An arginine stands out at this site, set in a basic loop with a histidine and further arginines close by. The target is the bacterial putative regulatory protein ENV51_05230, and the binder is an antibody Fv. Every structure and binding effect described here is a computational prediction, not a measurement.

Target: MSSNNQLINVGFGNIVFASRIVAIAIPNSAPMKRFKEDARESGKLIDVTHGRRTRSIIITDSGHIILSAVQPETISQRIGLEASSL

Starting design: VH: QVQLQQSGAELVRPGTSVKVSCKASGYTFTKYNIQWIKQRPGQGLEWIGVITPKKGITDYNANFKGKATLTADKSSSIVYMQLSSLTSDDSAVYFCARSYHTGTQYLDYWGQGTTLTVSS VL: DVVMTQTPLSLPVSLGDQASISCSSSQSLVDDNWDNDLHWYLQKPGQSPKLLIYKASNRASGVPDRFSGSGSGTYFTLKISRVEAEDLGVYFCSQSWDLPITFGGGTKLEIK

Co-folded model of the target and the binder:
Amino acid sequence: MSSNNQLINVGFGNIVFASRIVAIAIPNSAPMKRFKEDARESGKLIDVTHGRRTRSIIITDSGHIILSAVQPETISQRIGLEASSL
Amino acid sequence: QVQLQQSGAELVRPGTSVKVSCKASGYTFTKYNIQWIKQRPGQGLEWIGVITPKKGITDYNANFKGKATLTADKSSSIVYMQLSSLTSDDSAVYFCARSYHTGTQYLDYWGQGTTLTVSS
Amino acid sequence: DVVMTQTPLSLPVSLGDQASISCSSSQSLVDDNWDNDLHWYLQKPGQSPKLLIYKASNRASGVPDRFSGSGSGTYFTLKISRVEAEDLGVYFCSQSWDLPITFGGGTKLEIK
């Protein structure tokens, strides 16, 4: 099956298609702050942290930015685990 | 007018349980988290936990895991805190307070407090 | 857990004095938006705490401009330019950088 069907939990049961992820970034940089602000202004910011600390910024191919409380390493493992189990 | 109205004072015996309510009004209930704070006389403020009422998501201070249970009733806009296996150390004033559901979690409105006295 | 240390524990003042309260944290409170996740609350006698300052320096709604917050990283200060009787009570700093939320031990502002 193609990677288009791979689904990744990005926290609190929120799901994203792995094939739509362009990058997973650490939130603590000035370029990322501006990137989040631009996404919010264009209606493309998806905050699924529920007030917990943001640990990952997930950049999608639609330009949407997902703020996740899940560590980048954990999301990367979930992508790798799903791929290896195919 | 934002208001968090807590249930009245409780006088209870050791080993029992108690359920404290926090009724929210004057705002969109599901857009805010509810946090719970303990204040013992002569001791400062101690965070108990948080509930995100929209999804029922909870997080607890390790000191209160197994002691406190947070639940929400979205239809009535009430959050409940149950404290179990009560001891004299649980005697305190308990506050609910709200924070926005995303971003920095600061507590902009507080309930009036509920005094719990655990006495044999 | 982030430890918050507040000084002084008691601050006696005369009405009209300037007051200054310090708060330090065991780690930086700068978040991913370059905000400081440090807040100040006032608990007047017999009342619940009320928010005074959020994100180190922003006054909450209805808070007089004689209250000001400053600082960054691990060290923060709350100043009251001219103390009034309504300002008396216990001041708490608090961090929300990560869970558990933690509070300073409090500073009692009282008339000498």

Binder residues are marked heavy or light and numbered sequentially along each chain; unmarked residues are the target's. Each trial edits the template, the best design so far, and is compared with it. At the start, the heavy chain covers Phe12 and the His50–Arg52 stretch, light CDR3 meets Arg53 and Arg55, and light CDR1 lies against the helix bearing Lys33 and Lys36.

Trial 1 examines heavy Lys55His/Thr102Gly, and the predicted result is a large loss of binding. Heavy Lys55 hydrogen-bonds to Asn14, whereas histidine only grazes His50, and glycine gives up the threonine's packing against Asp47. Heavy Thr52 also loses its hydrogen bond to Arg52, and new packing there by light Leu99 apparently does not compensate.

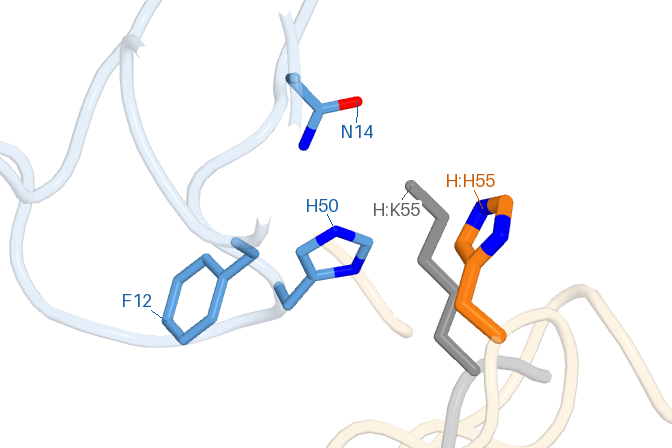
Heavy Lys55His near Phe12, Asn14 and His50, with the old side chain gray, the new one orange and target residues blue. These views use one predicted model apiece and draw its polar contacts as dashes; some don't hold up in repeat predictions, and the text doesn't count them.

In trial 2, heavy Thr102Lys/Gln105Trp renders the binder less potent in the prediction. Tryptophan extends the glutamine's contact with Gly51, bonding to its backbone and reaching Arg52, but lysine fails to hold Asp47 despite their opposite charges. Heavy Asn33 and Thr52 lose contacts with His50, as does heavy Lys55 with Asn14, which may outweigh the local gain.

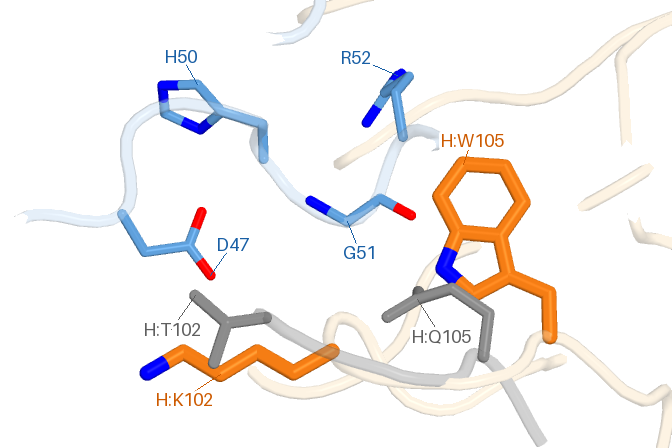
Heavy Thr102Lys/Gln105Trp beside Asp47, His50, Gly51 and Arg52.

Trial 3 introduces heavy Val50Glu/Thr102His, and severe impairment of computed binding follows. In the template the valine just brushes Arg52 and the threonine rests on Asp47. The variant cannot be placed reliably on the target, so its contacts offer no explanation.

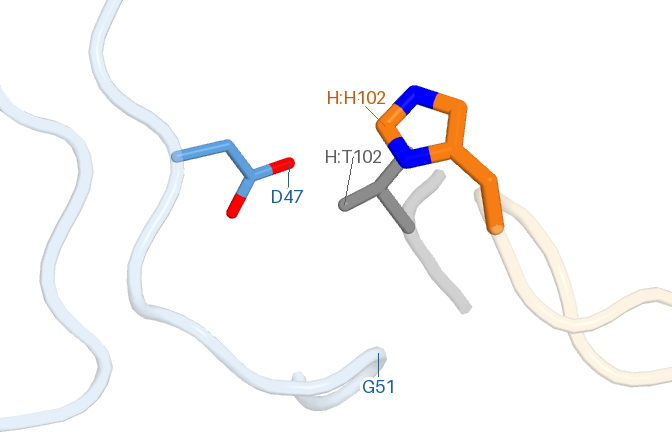
Heavy Thr102His beside Asp47 and Gly51.

With heavy Thr52Asp/light Asn33Asp, in trial 4, the binder is predicted to grip far worse. Light Asp33 turns a hydrogen bond to Lys36 into a salt bridge. Heavy Asp52 hydrogen-bonds to His50 but loses the threonine's packing there and its bond to Arg52, while heavy Asn33 and Lys55 lose their hydrogen bonds. Added negative charge seems insufficient, even on this basic surface.

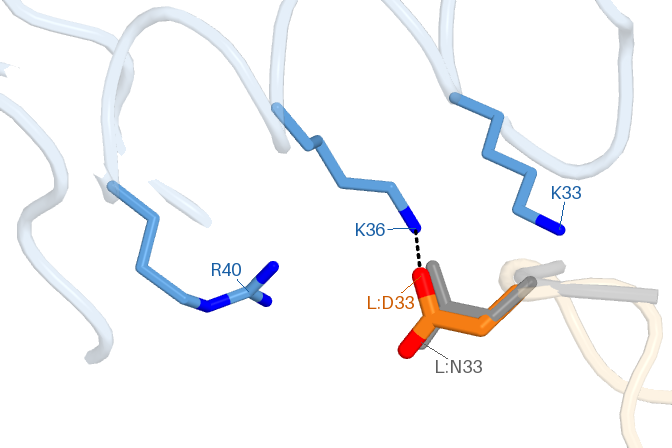
Light Asn33Asp among Lys33, Lys36 and Arg40.

In trial 5, heavy Asp59Glu/light Asp32Thr sharply reduces modelled binding. These aspartates form salt bridges with Arg52 and Lys36, respectively. No dependable complex emerges, but glutamate keeps its charge and threonine does not, making the light edit the likelier cause.

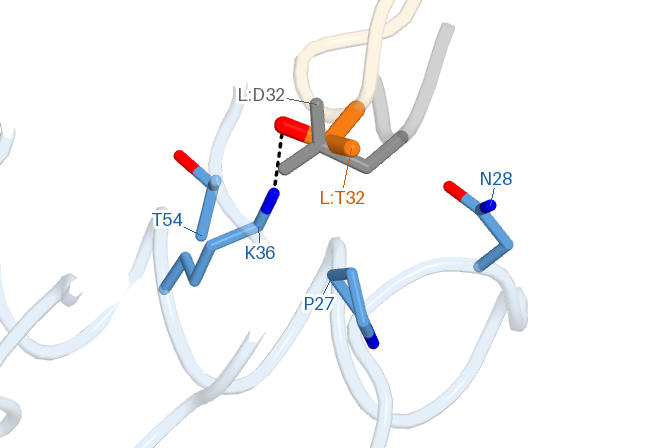
Light Asp32Thr near Pro27, Asn28 and Lys36.

For trial 6, light Asn33Trp/Leu99Trp, binding is expected to be stronger than the template's. Light Trp33 exchanges hydrogen bonds to Lys33 and Lys36 for packing across Lys36, Glu37, Arg40 and Leu45. Light Trp99 lies against Arg52, which leucine scarcely reaches. Long charged side chains have hydrocarbon stems, and broad rings plausibly profit from covering them. Both edits carry forward, their separate shares unknown.

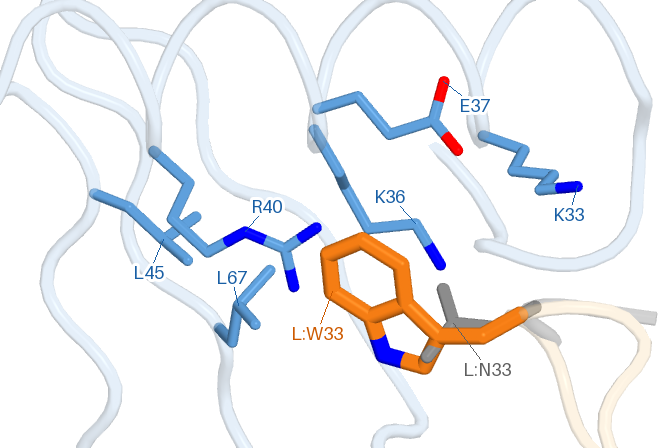
Light Asn33Trp with Lys36, Glu37, Arg40 and Leu45.

Trial 7 tests heavy His101Phe/light Asp98Gly, and the computed result is a large loss. In the template, heavy His101 bonds backbone to backbone with Gly51, and light Asp98 only skims Arg53. Phenylalanine could in principle keep that bond, and with the variant's placement uncertain, the loss is unexplained.

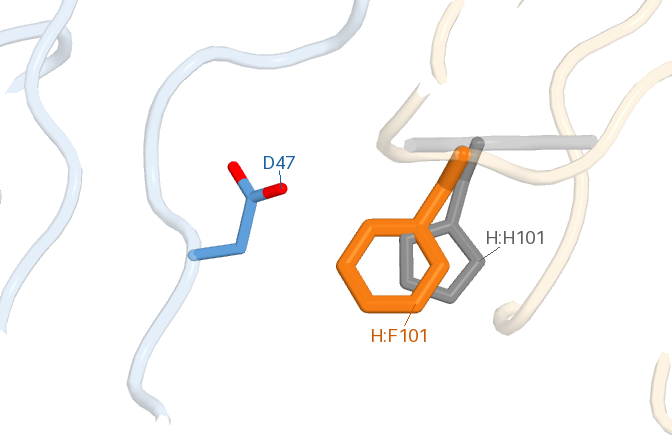
Heavy His101Phe near Asp47.

In trial 8, heavy Thr52Leu/light Trp34Gly makes the binder less potent by prediction. Leucine keeps the threonine's packing on His50, but glycine removes the ring covering Asn28, Ser29 and Lys33. Light Trp33 and Asp98 gain contacts, while heavy Ile57 leaves His50 and heavy His101 loses its Gly51 bond. The missing ring probably contributes.

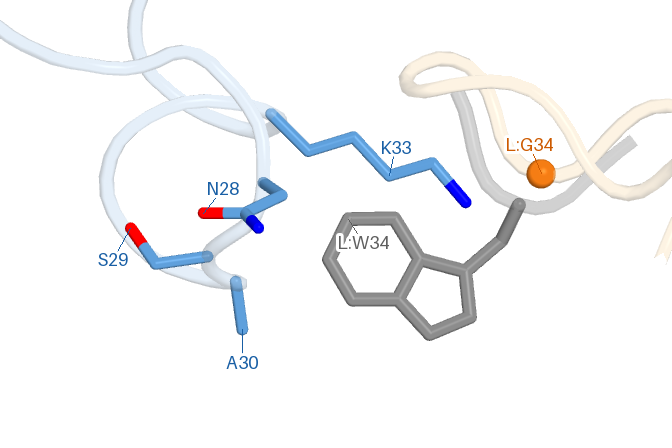
Light Trp34Gly beside Asn28, Ser29, Ala30 and Lys33.

Trial 9 changes the binder by heavy Asp59Ile/light Asp32Thr, and predicted binding is greatly impaired. Neither replacement can retain the salt bridges to Arg52 and Lys36. That is a plausible cause, though there is no trustworthy structure to confirm it.

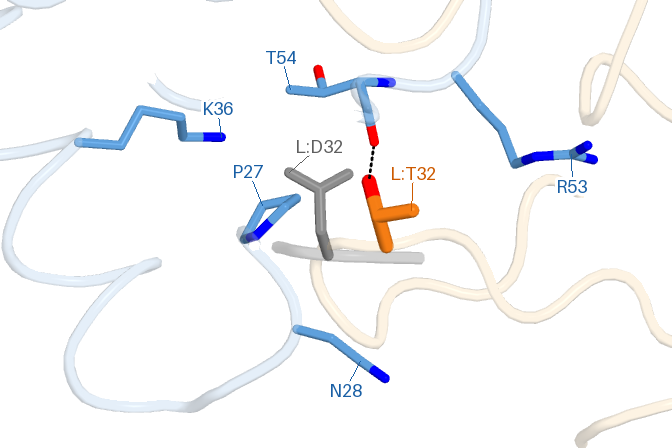
Light Asp32Thr near Pro27, Lys36 and Arg53.

With heavy Ile57Val/light Trp33Tyr, in trial 10, the modelled grip is much worse. Both edits shrink packing residues, one over Phe12 and His50, the other over the helix and Leu45. Size may matter at either site, but the variant finds no convincing binding position.

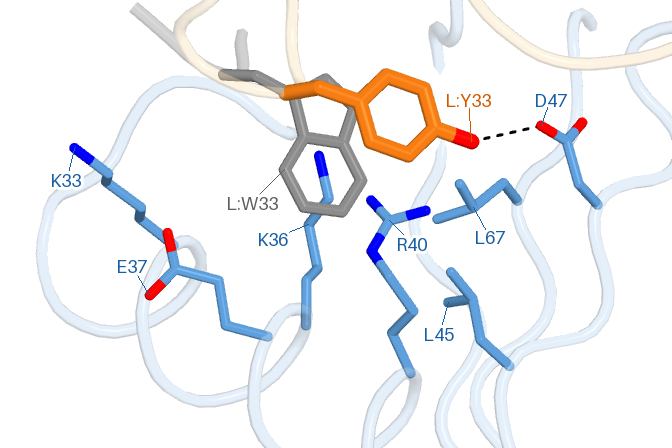
Light Trp33Tyr with Lys36, Glu37, Arg40 and Leu45.

In trial 11, heavy Ile57Tyr/Asp59Glu leaves predicted binding about the same. Glutamate preserves the Arg52 salt bridge, and tyrosine stays on Phe12, trading His50 packing for a hydrogen bond to the Phe12 backbone. The tolerance of glutamate supports suspecting light Asp32Thr in trial 5. The template is unchanged.

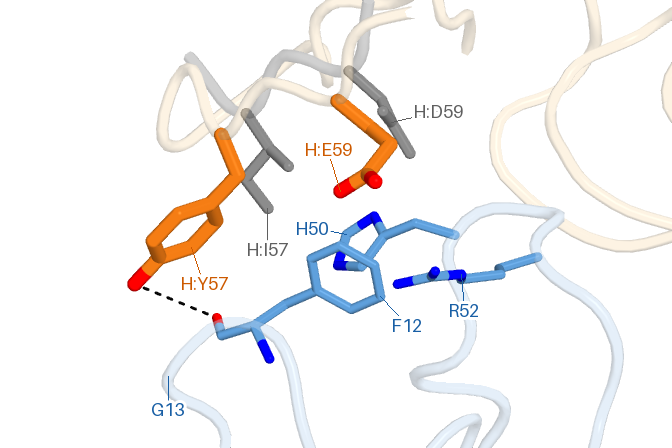
Heavy Ile57Tyr/Asp59Glu beside Phe12, His50 and Arg52.

For trial 12, heavy Asp59Tyr/light Trp34Tyr, the expectation is stronger binding. Heavy Tyr59 replaces the Arg52 salt bridge with a hydrogen bond and packing. Light Tyr34 keeps Ser29 and Lys33, releases Asn28, and both packs against Ala30 and bonds to its backbone. Light Asp32, Asp98 and Trp99 gain packing on Asn28, Arg53 and Phe12, respectively. A ring with a hydroxyl may suit these partly polar surfaces, although neither edit is isolated. Both join the template.

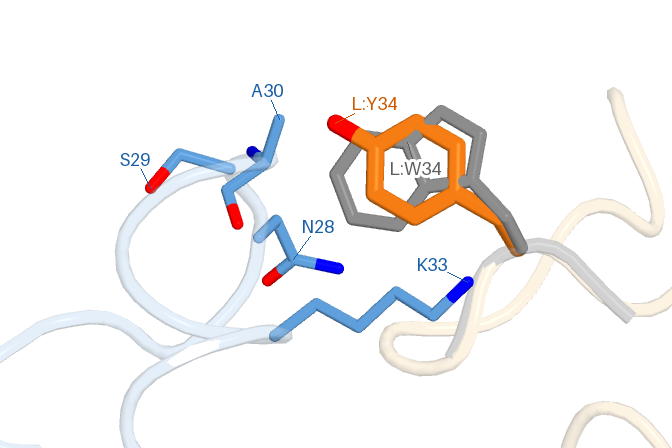
Light Trp34Tyr beside Asn28, Ser29, Ala30 and Lys33.

Trial 13 examines heavy Ile57Tyr/Gly103Ile, with a large predicted loss as the result. Tyrosine makes the same trade as in trial 11, heavy Ile103 merely grazes Gly51, and light Asp32 slips off Asn28. These changes explain little; the glycine, itself hardly in contact, may be needed for the shape of heavy CDR3.

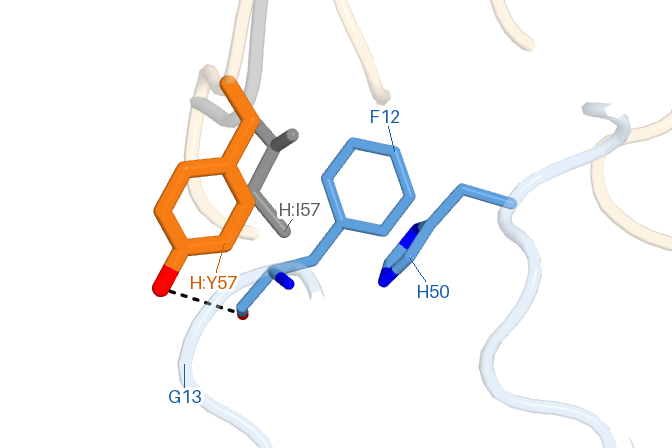
Heavy Ile57Tyr near Phe12, Gly13 and His50.

In trial 14, heavy Thr102Gly/light Trp33Lys renders the modelled binder far less potent. Lysine replaces the tryptophan's broad packing with a positive charge close to Arg40, where repulsion is likely. Glycine also forfeits packing on Asp47, and light Asp32 loses Asn28.

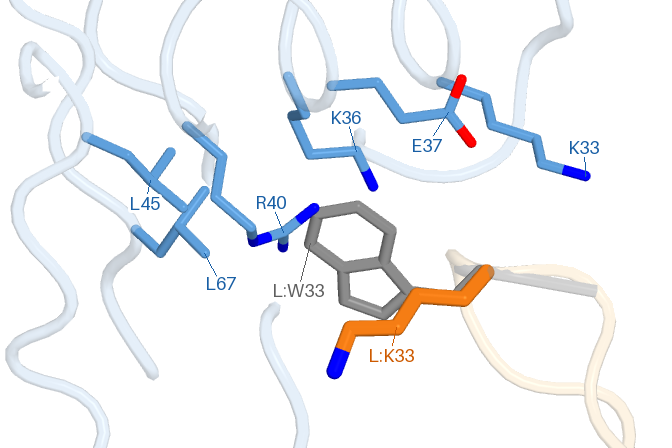
Light Trp33Lys with Lys36, Glu37, Arg40 and Leu45.

Trial 15 introduces heavy Gln105Tyr/light Asp98Tyr, and computed binding suffers badly. In the template the glutamine rests on Gly51, while the aspartate lies against Arg53 and pairs with Arg55. Losing that charge may be costly, but the new arrangement is unresolved.

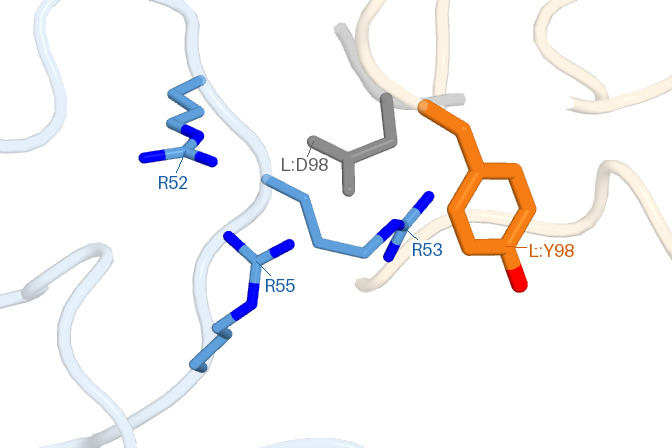
Light Asp98Tyr, overlaid on the template's pose, near Arg52, Arg53 and Arg55.

With heavy Thr102Leu/light Asp98Tyr, in trial 16, the binder is expected to grip far worse. The edits replace the residue on Asp47 and again remove the acidic partner of Arg55. No reliable complex is obtained; the shared light edit is suspect, though leucine is not cleared.

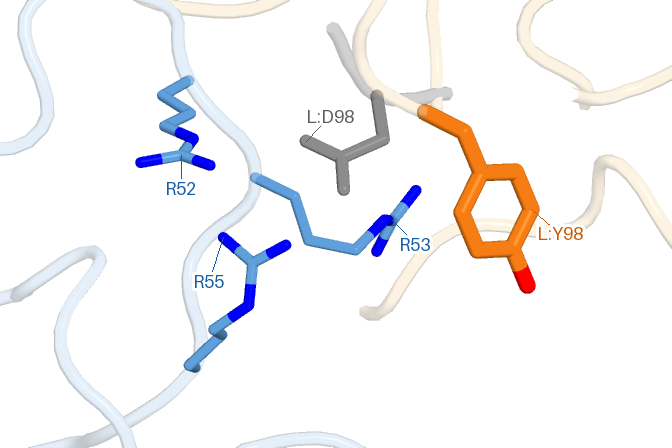
Light Asp98Tyr, superimposed on the template's pose, beside Arg52, Arg53 and Arg55.

In trial 17, light Tyr34Arg/Asp98Thr greatly reduces predicted binding. Arginine only brushes Asn28, Ser29 and Ala30, losing the tyrosine's packing and hydrogen bond. Threonine holds neither Arg53 nor Arg55, and light Asp32 leaves Asn28. A more positive binder probably also suits this basic site poorly.

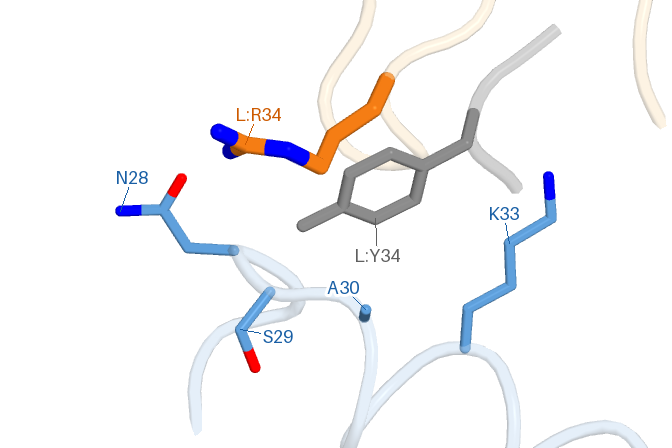
Light Tyr34Arg beside Asn28, Ser29, Ala30 and Lys33.

The best design is that of trial 12, carrying heavy Asp59Tyr and light Asn33Trp/Trp34Tyr/Leu99Trp. It is predicted to bind better than the start, with a confidently modelled interface.

Final design: VH: QVQLQQSGAELVRPGTSVKVSCKASGYTFTKYNIQWIKQRPGQGLEWIGVITPKKGITYYNANFKGKATLTADKSSSIVYMQLSSLTSDDSAVYFCARSYHTGTQYLDYWGQGTTLTVSS VL: DVVMTQTPLSLPVSLGDQASISCSSSQSLVDDWYDNDLHWYLQKPGQSPKLLIYKASNRASGVPDRFSGSGSGTYFTLKISRVEAEDLGVYFCSQSWDWPITFGGGTKLEIK

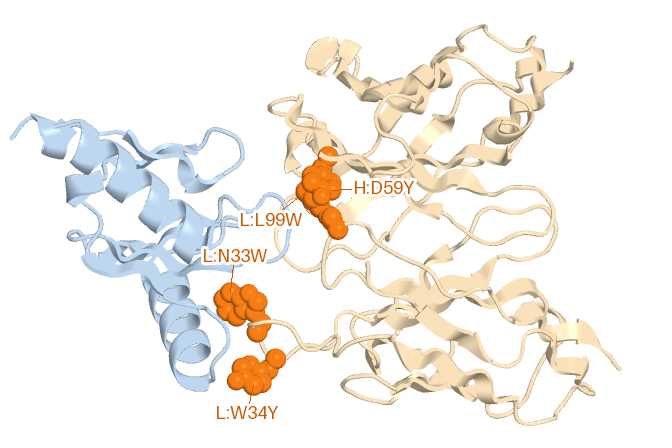
The final complex, with the target pale blue, the binder pale orange and side chains that differ from the start as orange spheres.

The predictions favor aromatic cover of this charged surface: tryptophan at light 33 over the helix and Leu45, tyrosine at light 34 by Ala30, and heavy Tyr59 with light Trp99 around Arg52. They also favor keeping aspartates at light 32 and 98, opposite Lys36 and Arg55. Heavy Asn33, Thr52, Ile57, His101, Thr102 and Gln105 supply packing and hydrogen bonds around Phe12, Asp47, His50 and Gly51, and light Trp97 covers Arg53. Since all edits come in pairs, single-position preferences remain inferences. The predictions disfavor removing those light aspartates, putting positive charge at light 33 or 34, stripping packing residues to glycine, and adding bulk to heavy CDR3.